Designing a nanobody against a bacterial cyclase/dehydrase

The target was a bacterial cyclase/dehydrase: MRIEAPVERCFDLARCVEVHLLGTERTGEEAVGGVVTGLIGAGEWVRWRAKHLGVRQELTSRITGFERPAYFQDTMEEGAFRFMQHDHFFRTLADGATEMRDRFCFSAPVPVVGWIVERVFLRGYMERFLLRRNEILKEVAEGDGWRAVLGDRTALG

The starting nanobody, numbered sequentially along its chain, was: QLQLVESGGGLVQPGGSLRLSCEASGFTFGDYDDYWYRQAPGKQRELVAFITSDGMIFYADSVKGRFTISRDNAKNTVYLQMNSLRPEDTAIYYCAKIDRESLVSDPYWGKGTPVTVSS

The two are predicted to dock like this:
């Protein structure tokens, strides 16, 4: 995804609790533990509570890789998945814009029966969910919304 | 058939070196990022290093300065050079390929190669 904003702004918005909560009307998402406001840093964690597929769930995610402004990884410590890892890649383009790339990898909780159908459905749901979140981040980064959550410290790139 | 085959694991003394190889077959060059993971007994699988198709490299803090990831595209092989090995590096090491273009991906995993660091 191309974002018309500096790479440092995009990186910091992607790890900002307040930005994560924007557009959560469909899921009712809340930060209920760990870093519940501001920027999530290396080794820190957040416990999210949200409604997915009609079921209220909690997921605890920790920053397990961190190289500002190019990369960070969050990994599930507690939640409904057997395994969950989310990679966030950021690269400055030749014209000064940012290429942001997400990679979400998961293993569904196992029942042996129906795992293929569950996997395909859940994959499609997560893909739509992540695309929506990335669109919101793009809007905040390209507009003025980032000023309210980052302040001037990261504004220059 | 898509296939990843790790080799180069074994028993080594602290301070020693090993070179892991991950030979890939059936994969298109440029479509995948290459990863090394490890899993110690009783722990979650953890990232060790990656190299993207466009050459971005990352190392976990626990291995930075000691491990080197590299790729030979002509041989479809990814390497992990492990120097100054410590007992804490004992784990099963997995290579993985993850589709560069997919937002939600299933990694292609190798079977793993065990590494034991002990005196």
């Amino acid at each position: 995804m191309r974002i018309e904003a500096p790479v440092e702004r995009c990186f910091d918005l992607a790890r900002c609790v307040e930005v994560h909560l924007l557009g959560t009307e469909r899921t009712g998402e809340e930060a209920v533990g760990g870093v519940v406001t501001g920027l999530i840093g290396a080794g820190e964690w957040v416990r999210w509570r949200a409604k997915h597929l009609g079921v209220r769930q909690e997921l605890t995610s920790r920053i397990t890789g961190f190289e500002r402004p190019a990369y960070f990884q969050d990994t599930m410590e507690e939640g409904a998945f057997r395994f969950m890892q989310h990679d966030h890649f950021f690269r400055t383009l030749a014209d000064g814009a940012t290429e942001m790339r997400d990679r979400f990898c998961f293993s569904a909780p196992v029942p042996v029966v129906g795992w293929i159908v569950e996997r395909v459905f859940l994959r499609g749901y997560m893909e739509r969910f992540l695309l929506r979140r990335n669109e919101i981040l793009k809007e905040v980064a390209e507009g003025d919304g980032w000023r309210a959550v980052l302040g001037d410290r990261t504004a220059l790139g | 058939q898509l296939q990843l085959v790790e080799s180069g694991g074994g028993l080594v003394q602290p301070g020693g070196s090993l070179r892991l190889s991950c030979e890939a077959s059936g994969f298109t060059f440029g479509d995948y990022d290459d990863y090394w993971y490890r899993q110690a007994p009783g722990k979650q699988r953890e990232l060790v290093a990656f190299i993207t198709s466009d050459g971005m490299i990352f190392y976990a803090d626990s291995v930075k300065g000691r491990f080197t990831i590299s790729r030979d595209n002509a041989k479809n092989t990814v390497y992990l050079q492990m120097n100054s090995l410590r007992p804490e590096d004992t784990a099963i090491y997995y290579c993985a390929k993850i589709d560069r273009e997919s937002l939600v991906s299933d990694p292609y995993w190798g079977k793993g190669t065990p590494v034991t660091v002990s005196s």

None of these binders was made or assayed; their structures and binding effects are all predictions.

The first mutant combined three swaps in the binder: D33→P, F50→Y and S105→I. D33 had formed salt bridges with target R101 and R103, F50 had rested on target Y71 and F89, and S105 had shared a backbone hydrogen bond with target F104. Versus the starting design, this was probably a much weaker binder. It could not be placed reliably on the target. Losing the acidic D33 may have mattered, but no swap was isolated.

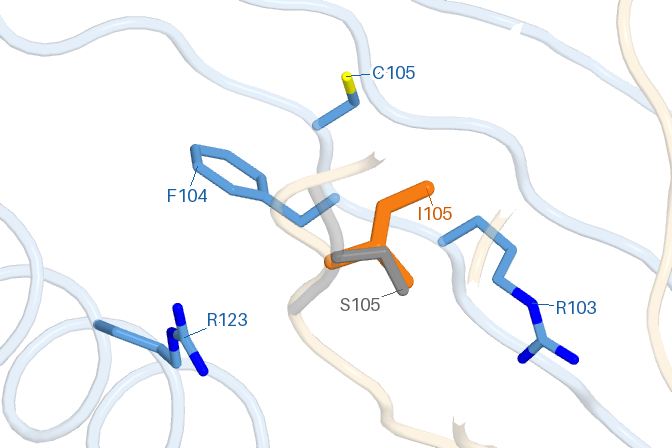
S105→I near target F104, C105 and R123, with the old side chain gray, the new one orange and target residues blue. In every panel, a dashed line is a polar contact in that particular model; the text follows the consensus of the predictions, so the two can differ.

The next mutant carried R100→Y and V104→Q in CDR3. R100 had hydrogen-bonded through its backbone to target R101 and R103, while V104 had nestled among target F104, F106, R123, M126 and E127. In comparison to the running best, it showed a large loss of predicted affinity. No trustworthy binding arrangement emerged. One possible cause was the cost of burying a polar amide among aromatic rings and methionine.

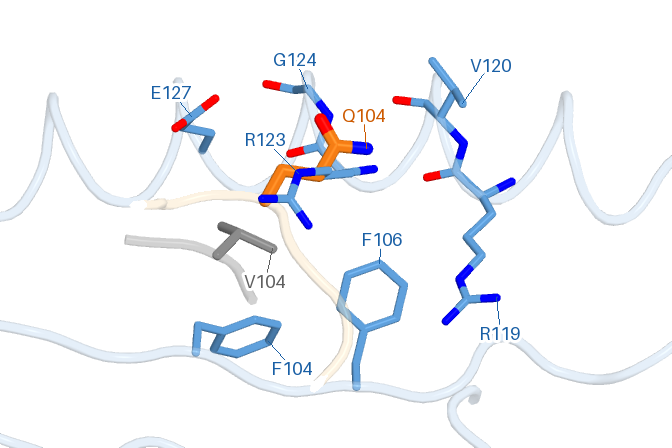
V104→Q, overlaid on the earlier design's pose, near target F104, F106, R123 and E127.

R100→E came with L103→I. Binder R100 had sat beside the like-charged target R101, and L103 had touched target D102, E127, L130 and L131. The pair was expected to lower affinity. E100 formed a salt bridge with target R101, but I103 lost target E127, and binder D99 lost its backbone bond to target R103. The charge pairing apparently did not repay those losses.

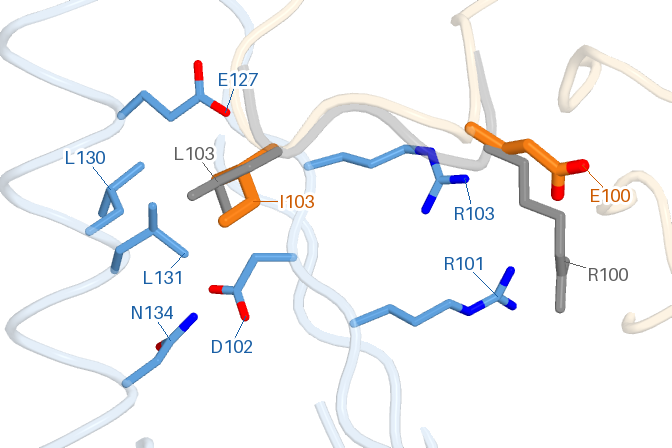
L103→I and R100→E near target R101, D102, E127, L130 and L131.

Another mutant joined M56→E, R100→Y and V104→I. M56 in CDR2 had lain against target A70, Y71 and F89, R100 against target R101, and V104 against the patch around target F104. Predicted affinity declined. Y100 hydrogen-bonded to target R101 and I104 kept valine's packing partners, though not its backbone bond to target R123. E56 found no lasting contact, suggesting that a charge suited that largely nonpolar surface poorly.

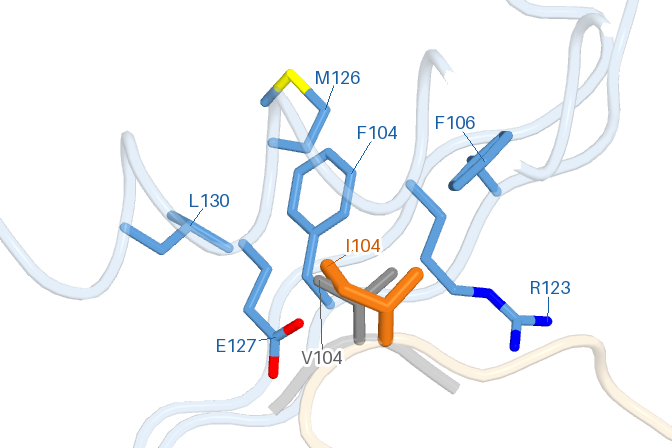
V104→I among target F104, F106, R123, M126 and E127.

D54→W and M56→Y both altered CDR2. D54 had only grazed target R91, while M56 had covered target A70, Y71 and F89. The computed effect on binding was favorable, and this mutant became the running best. W54 lay against target F89 and R101, and Y56 kept target A70 and Y71 while hydrogen-bonding to E67. Binder T52 also reached target F89, although D33 lost its salt bridge to target R101. The two rings probably covered this aromatic surface more fully, but their contributions could not be separated.

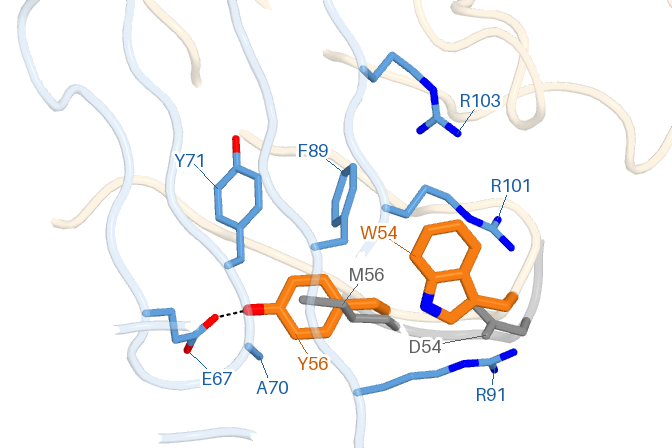
M56→Y and D54→W near target E67, A70, Y71, F89 and R101.

D99→P was tried alone, at a CDR3 residue whose backbone had bonded to target R103. Versus the running best, this variant was probably the weaker binder. Proline kept that bond, while in the framework Y37 gained packing against target Q85 and W109 left target F83. These contacts did not clearly explain the result.

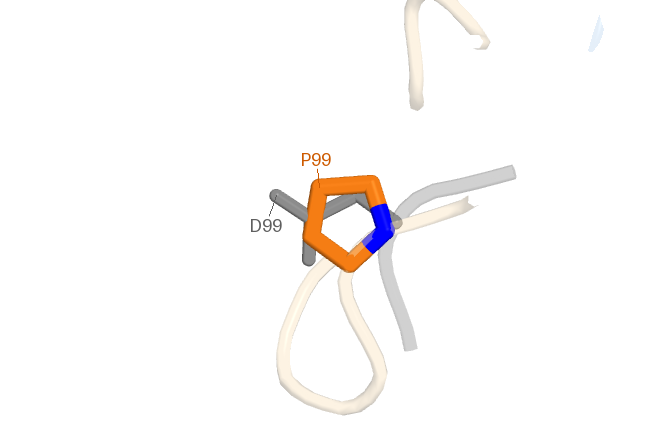
D99→P, with no target residue near enough to be drawn.

Y56→F was paired with L103→H. Y56 had hydrogen-bonded to target E67, and L103 had leaned on target D102 and the helix bearing E127, L130 and L131. The mutant showed a loss of modelled affinity relative to the running best. F56, lacking the hydroxyl, lost the hydrogen bond, and H103 retained only its backbone pairing with target F104. Either the missing bond or the missing helix contact could have been responsible.

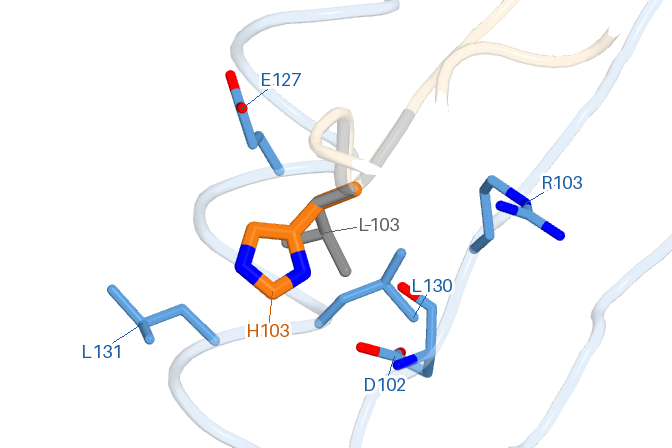
L103→H near target D102, E127, L130 and L131.

E101→S and L103→V followed. Binder E101 had scarcely reached target R103, whereas L103 had spanned target D102 and the helix. These swaps were expected to reduce affinity. S101 remained peripheral, and V103 kept target L130 and L131 but lost D102 and E127. Valine may have been too short, though a cost from serine could not be excluded.

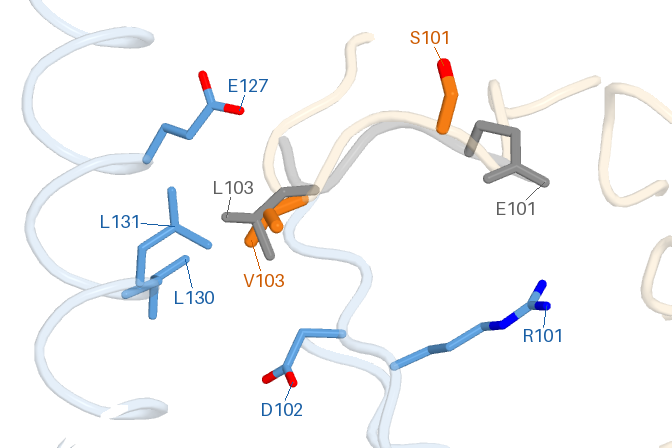
L103→V and E101→S near target R101, D102, E127, L130 and L131.

The next mutant grouped E101→S, S102→Q and S105→E. E101 and S102 had made only glancing contacts around target R103, and S105 had paired its backbone with target F104. Computed affinity fell. Q102 now supplied the backbone pairing with target F104, E105 formed a salt bridge with target R119, and S101 still made little contact. Binder L103 moved from target D102 and L131 toward F104 and F106. The loop appeared to have shifted along the target strand, but the contacts did not show why this was unfavorable.

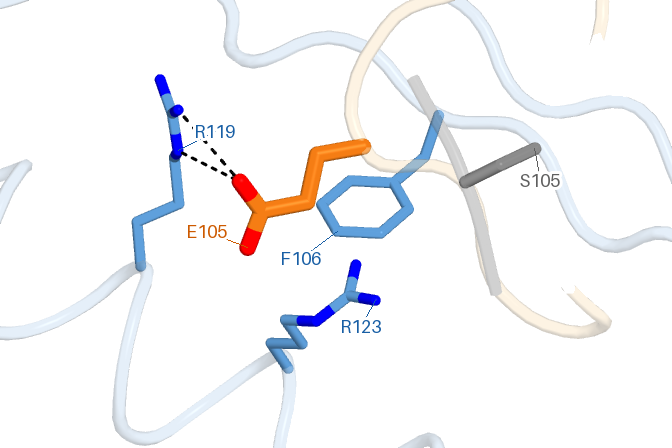
S105→E near target F106, R119 and R123, with the old binder overlaid on the new pose.

F50→I changed a single CDR2 residue that had rested on target Y71 and F89. Its predicted effect on binding was favorable, and it was carried into the running best. I50 kept both partners. W54 gained contact with target R91, Y56 packed against target E67, and D106 formed a salt bridge with target R123, while W109 left target F83. A smaller hydrophobic side chain plausibly let the neighboring rings settle closer.

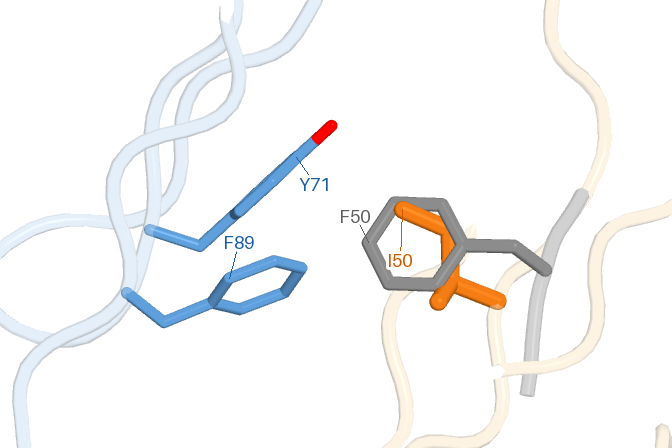
F50→I beside target Y71 and F89.

Y56→R replaced a tyrosine that had hydrogen-bonded to target E67 and also touched target A70, Y71 and F89. Against the running best, this mutant was predicted to be a far weaker binder. R56 merely brushed target A70 and made no salt bridge with E67. As with glutamate earlier, a flexible, charged side chain seemed unable to provide the packing needed here.

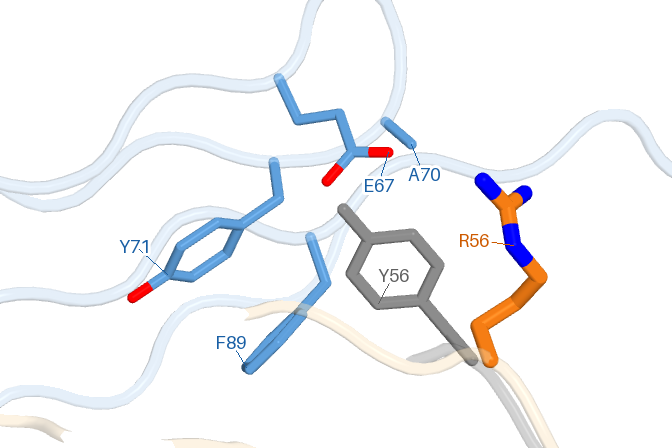
Y56→R near target E67, A70, Y71 and F89.

L103→K replaced the leucine lying against target D102, E127, L130 and L131. The mutant showed essentially no change in predicted affinity, and the running best kept leucine. K103 formed a salt bridge with target D102 and still touched L130 and L131, although binder I50 lost target F89 and W54 lost target R91. Lysine's long hydrocarbon stem probably stood in for leucine while its charged tip found a partner.

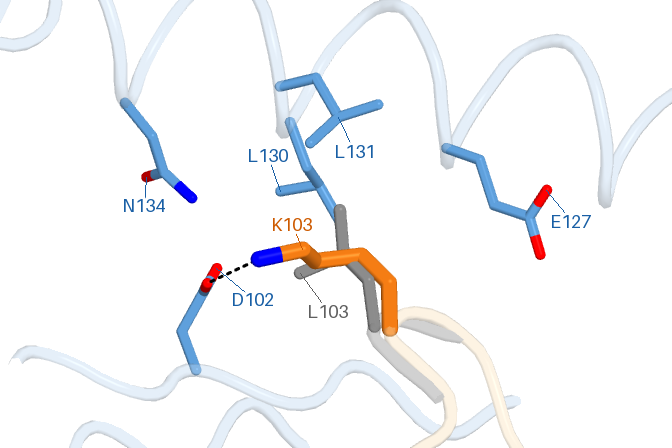
L103→K near target D102, E127, L130 and L131.

I50→F was combined with R100→G. I50 had contacted target Y71 and F89, and R100 had sat near target R101 with a backbone bond to target R103. Together they were expected to lower affinity. The packing at position 50 and the backbone bond survived, but W54 left target R91 and Y56 stopped packing against target E67. This reversal of earlier gains supported the idea that phenylalanine crowded the site, although glycine may also have loosened CDR3.

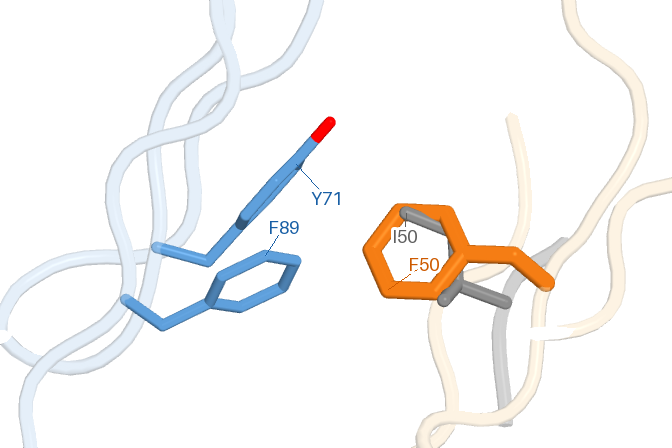
I50→F beside target Y71 and F89.

I50→L exchanged the isoleucine on target Y71 and F89 for its isomer. Predicted affinity held about steady, and isoleucine stayed. Leucine touched the same two rings, suggesting that moderate size and hydrophobicity mattered more here than the position of the branch.

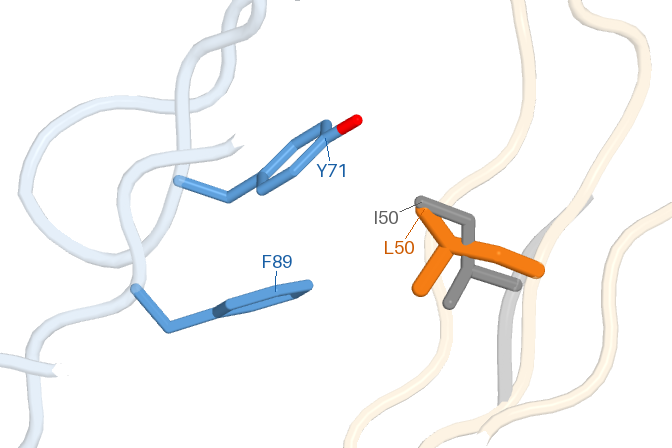
I50→L beside target Y71 and F89.

D99→P, S102→Q and S105→E were then tried together. D99 and S105 had made backbone bonds to target R103 and F104, respectively, while S102 had skimmed target D102 and R103. The modelled effect on binding was favorable, giving a new running best. P99 kept its bond. Q102 hydrogen-bonded to target D102, touched L130 and paired with the F104 backbone, while E105 lay on target F106 and formed a salt bridge with R119. Binder L103 again moved onto target F104.

All three swaps had appeared in mutants predicted to bind less well. Proline may have suited the shifted loop better than the original one, but retaining E101 or having I50 could also have mattered, so no single swap earned the credit.

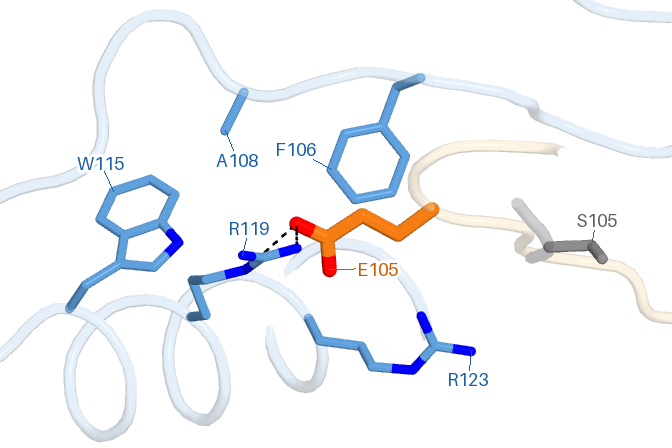
S105→E near target F106, R119 and R123, with the old binder overlaid on the new pose.

Y35→L was paired with I50→R. Y35 in CDR1 had hydrogen-bonded to and packed against target D87 and R103, and I50 had touched target Y71. Versus the running best, this was probably a much weaker binder. No dependable complex was predicted. Leucine could not supply tyrosine's side-chain hydrogen bonds, and arginine brought charge to a hydrophobic contact; either might have disrupted the interface.

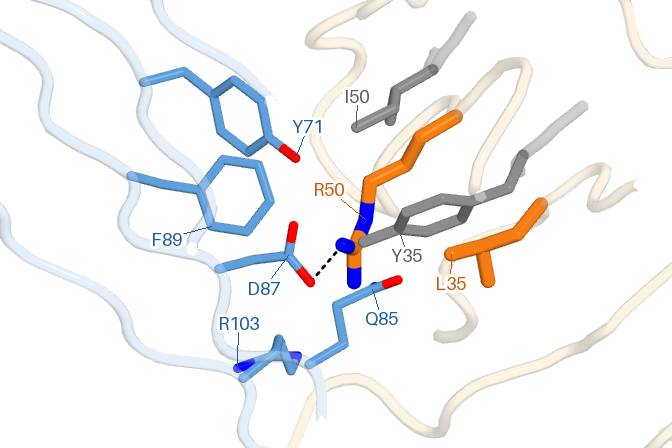
I50→R and Y35→L near target Y71, D87, F89 and R103.

The best design overall carried F50→I, D54→W, M56→Y, D99→P, S102→Q and S105→E. It was predicted to bind far better than the starting nanobody, with a confidently modelled interface.

Its sequence was: QLQLVESGGGLVQPGGSLRLSCEASGFTFGDYDDYWYRQAPGKQRELVAIITSWGYIFYADSVKGRFTISRDNAKNTVYLQMNSLRPEDTAIYYCAKIPREQLVEDPYWGKGTPVTVSS

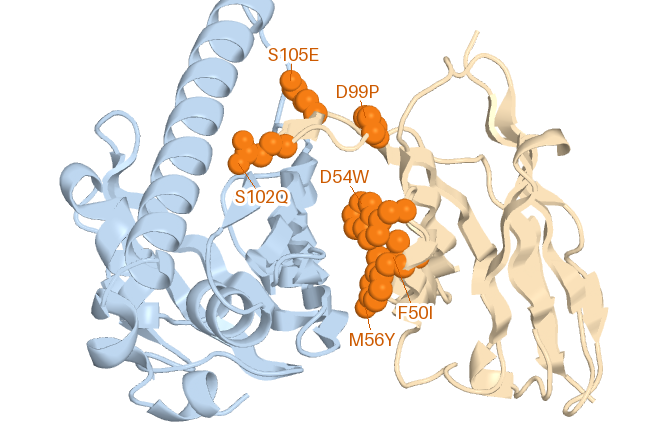
The final complex, with the target pale blue, the binder pale orange and the side chains that differ from the start as orange spheres.

The predictions favored a binder whose CDR2 covered the surface around target Y71 and F89, with a medium aliphatic residue at 50, tryptophan at 54 and tyrosine at 56, alongside the unchanged F58. Polar contacts complemented this patch: binder D33 and Y35 held target R103, Y35 and Y37 bonded to target D87 and Q85, respectively, and Y56 and K64 engaged target E67.

In CDR3, they favored backbone pairing with target F104 and F106, hydrophobic residues at binder positions 103 and 104, and P99, Q102 and E105 as a set, with the amide facing target D102 and the acid facing target R119. Lysine was tolerated at 103 before the loop shifted. The predictions argued against charge at 56, phenylalanine at 50 and proline at 99 on its own. Less certainly, because the swaps came in groups, they also disfavored replacing binder D33, Y35, R100 or E101, or placing tyrosine or arginine at 50, glutamine at 104, or histidine, valine or isoleucine at 103.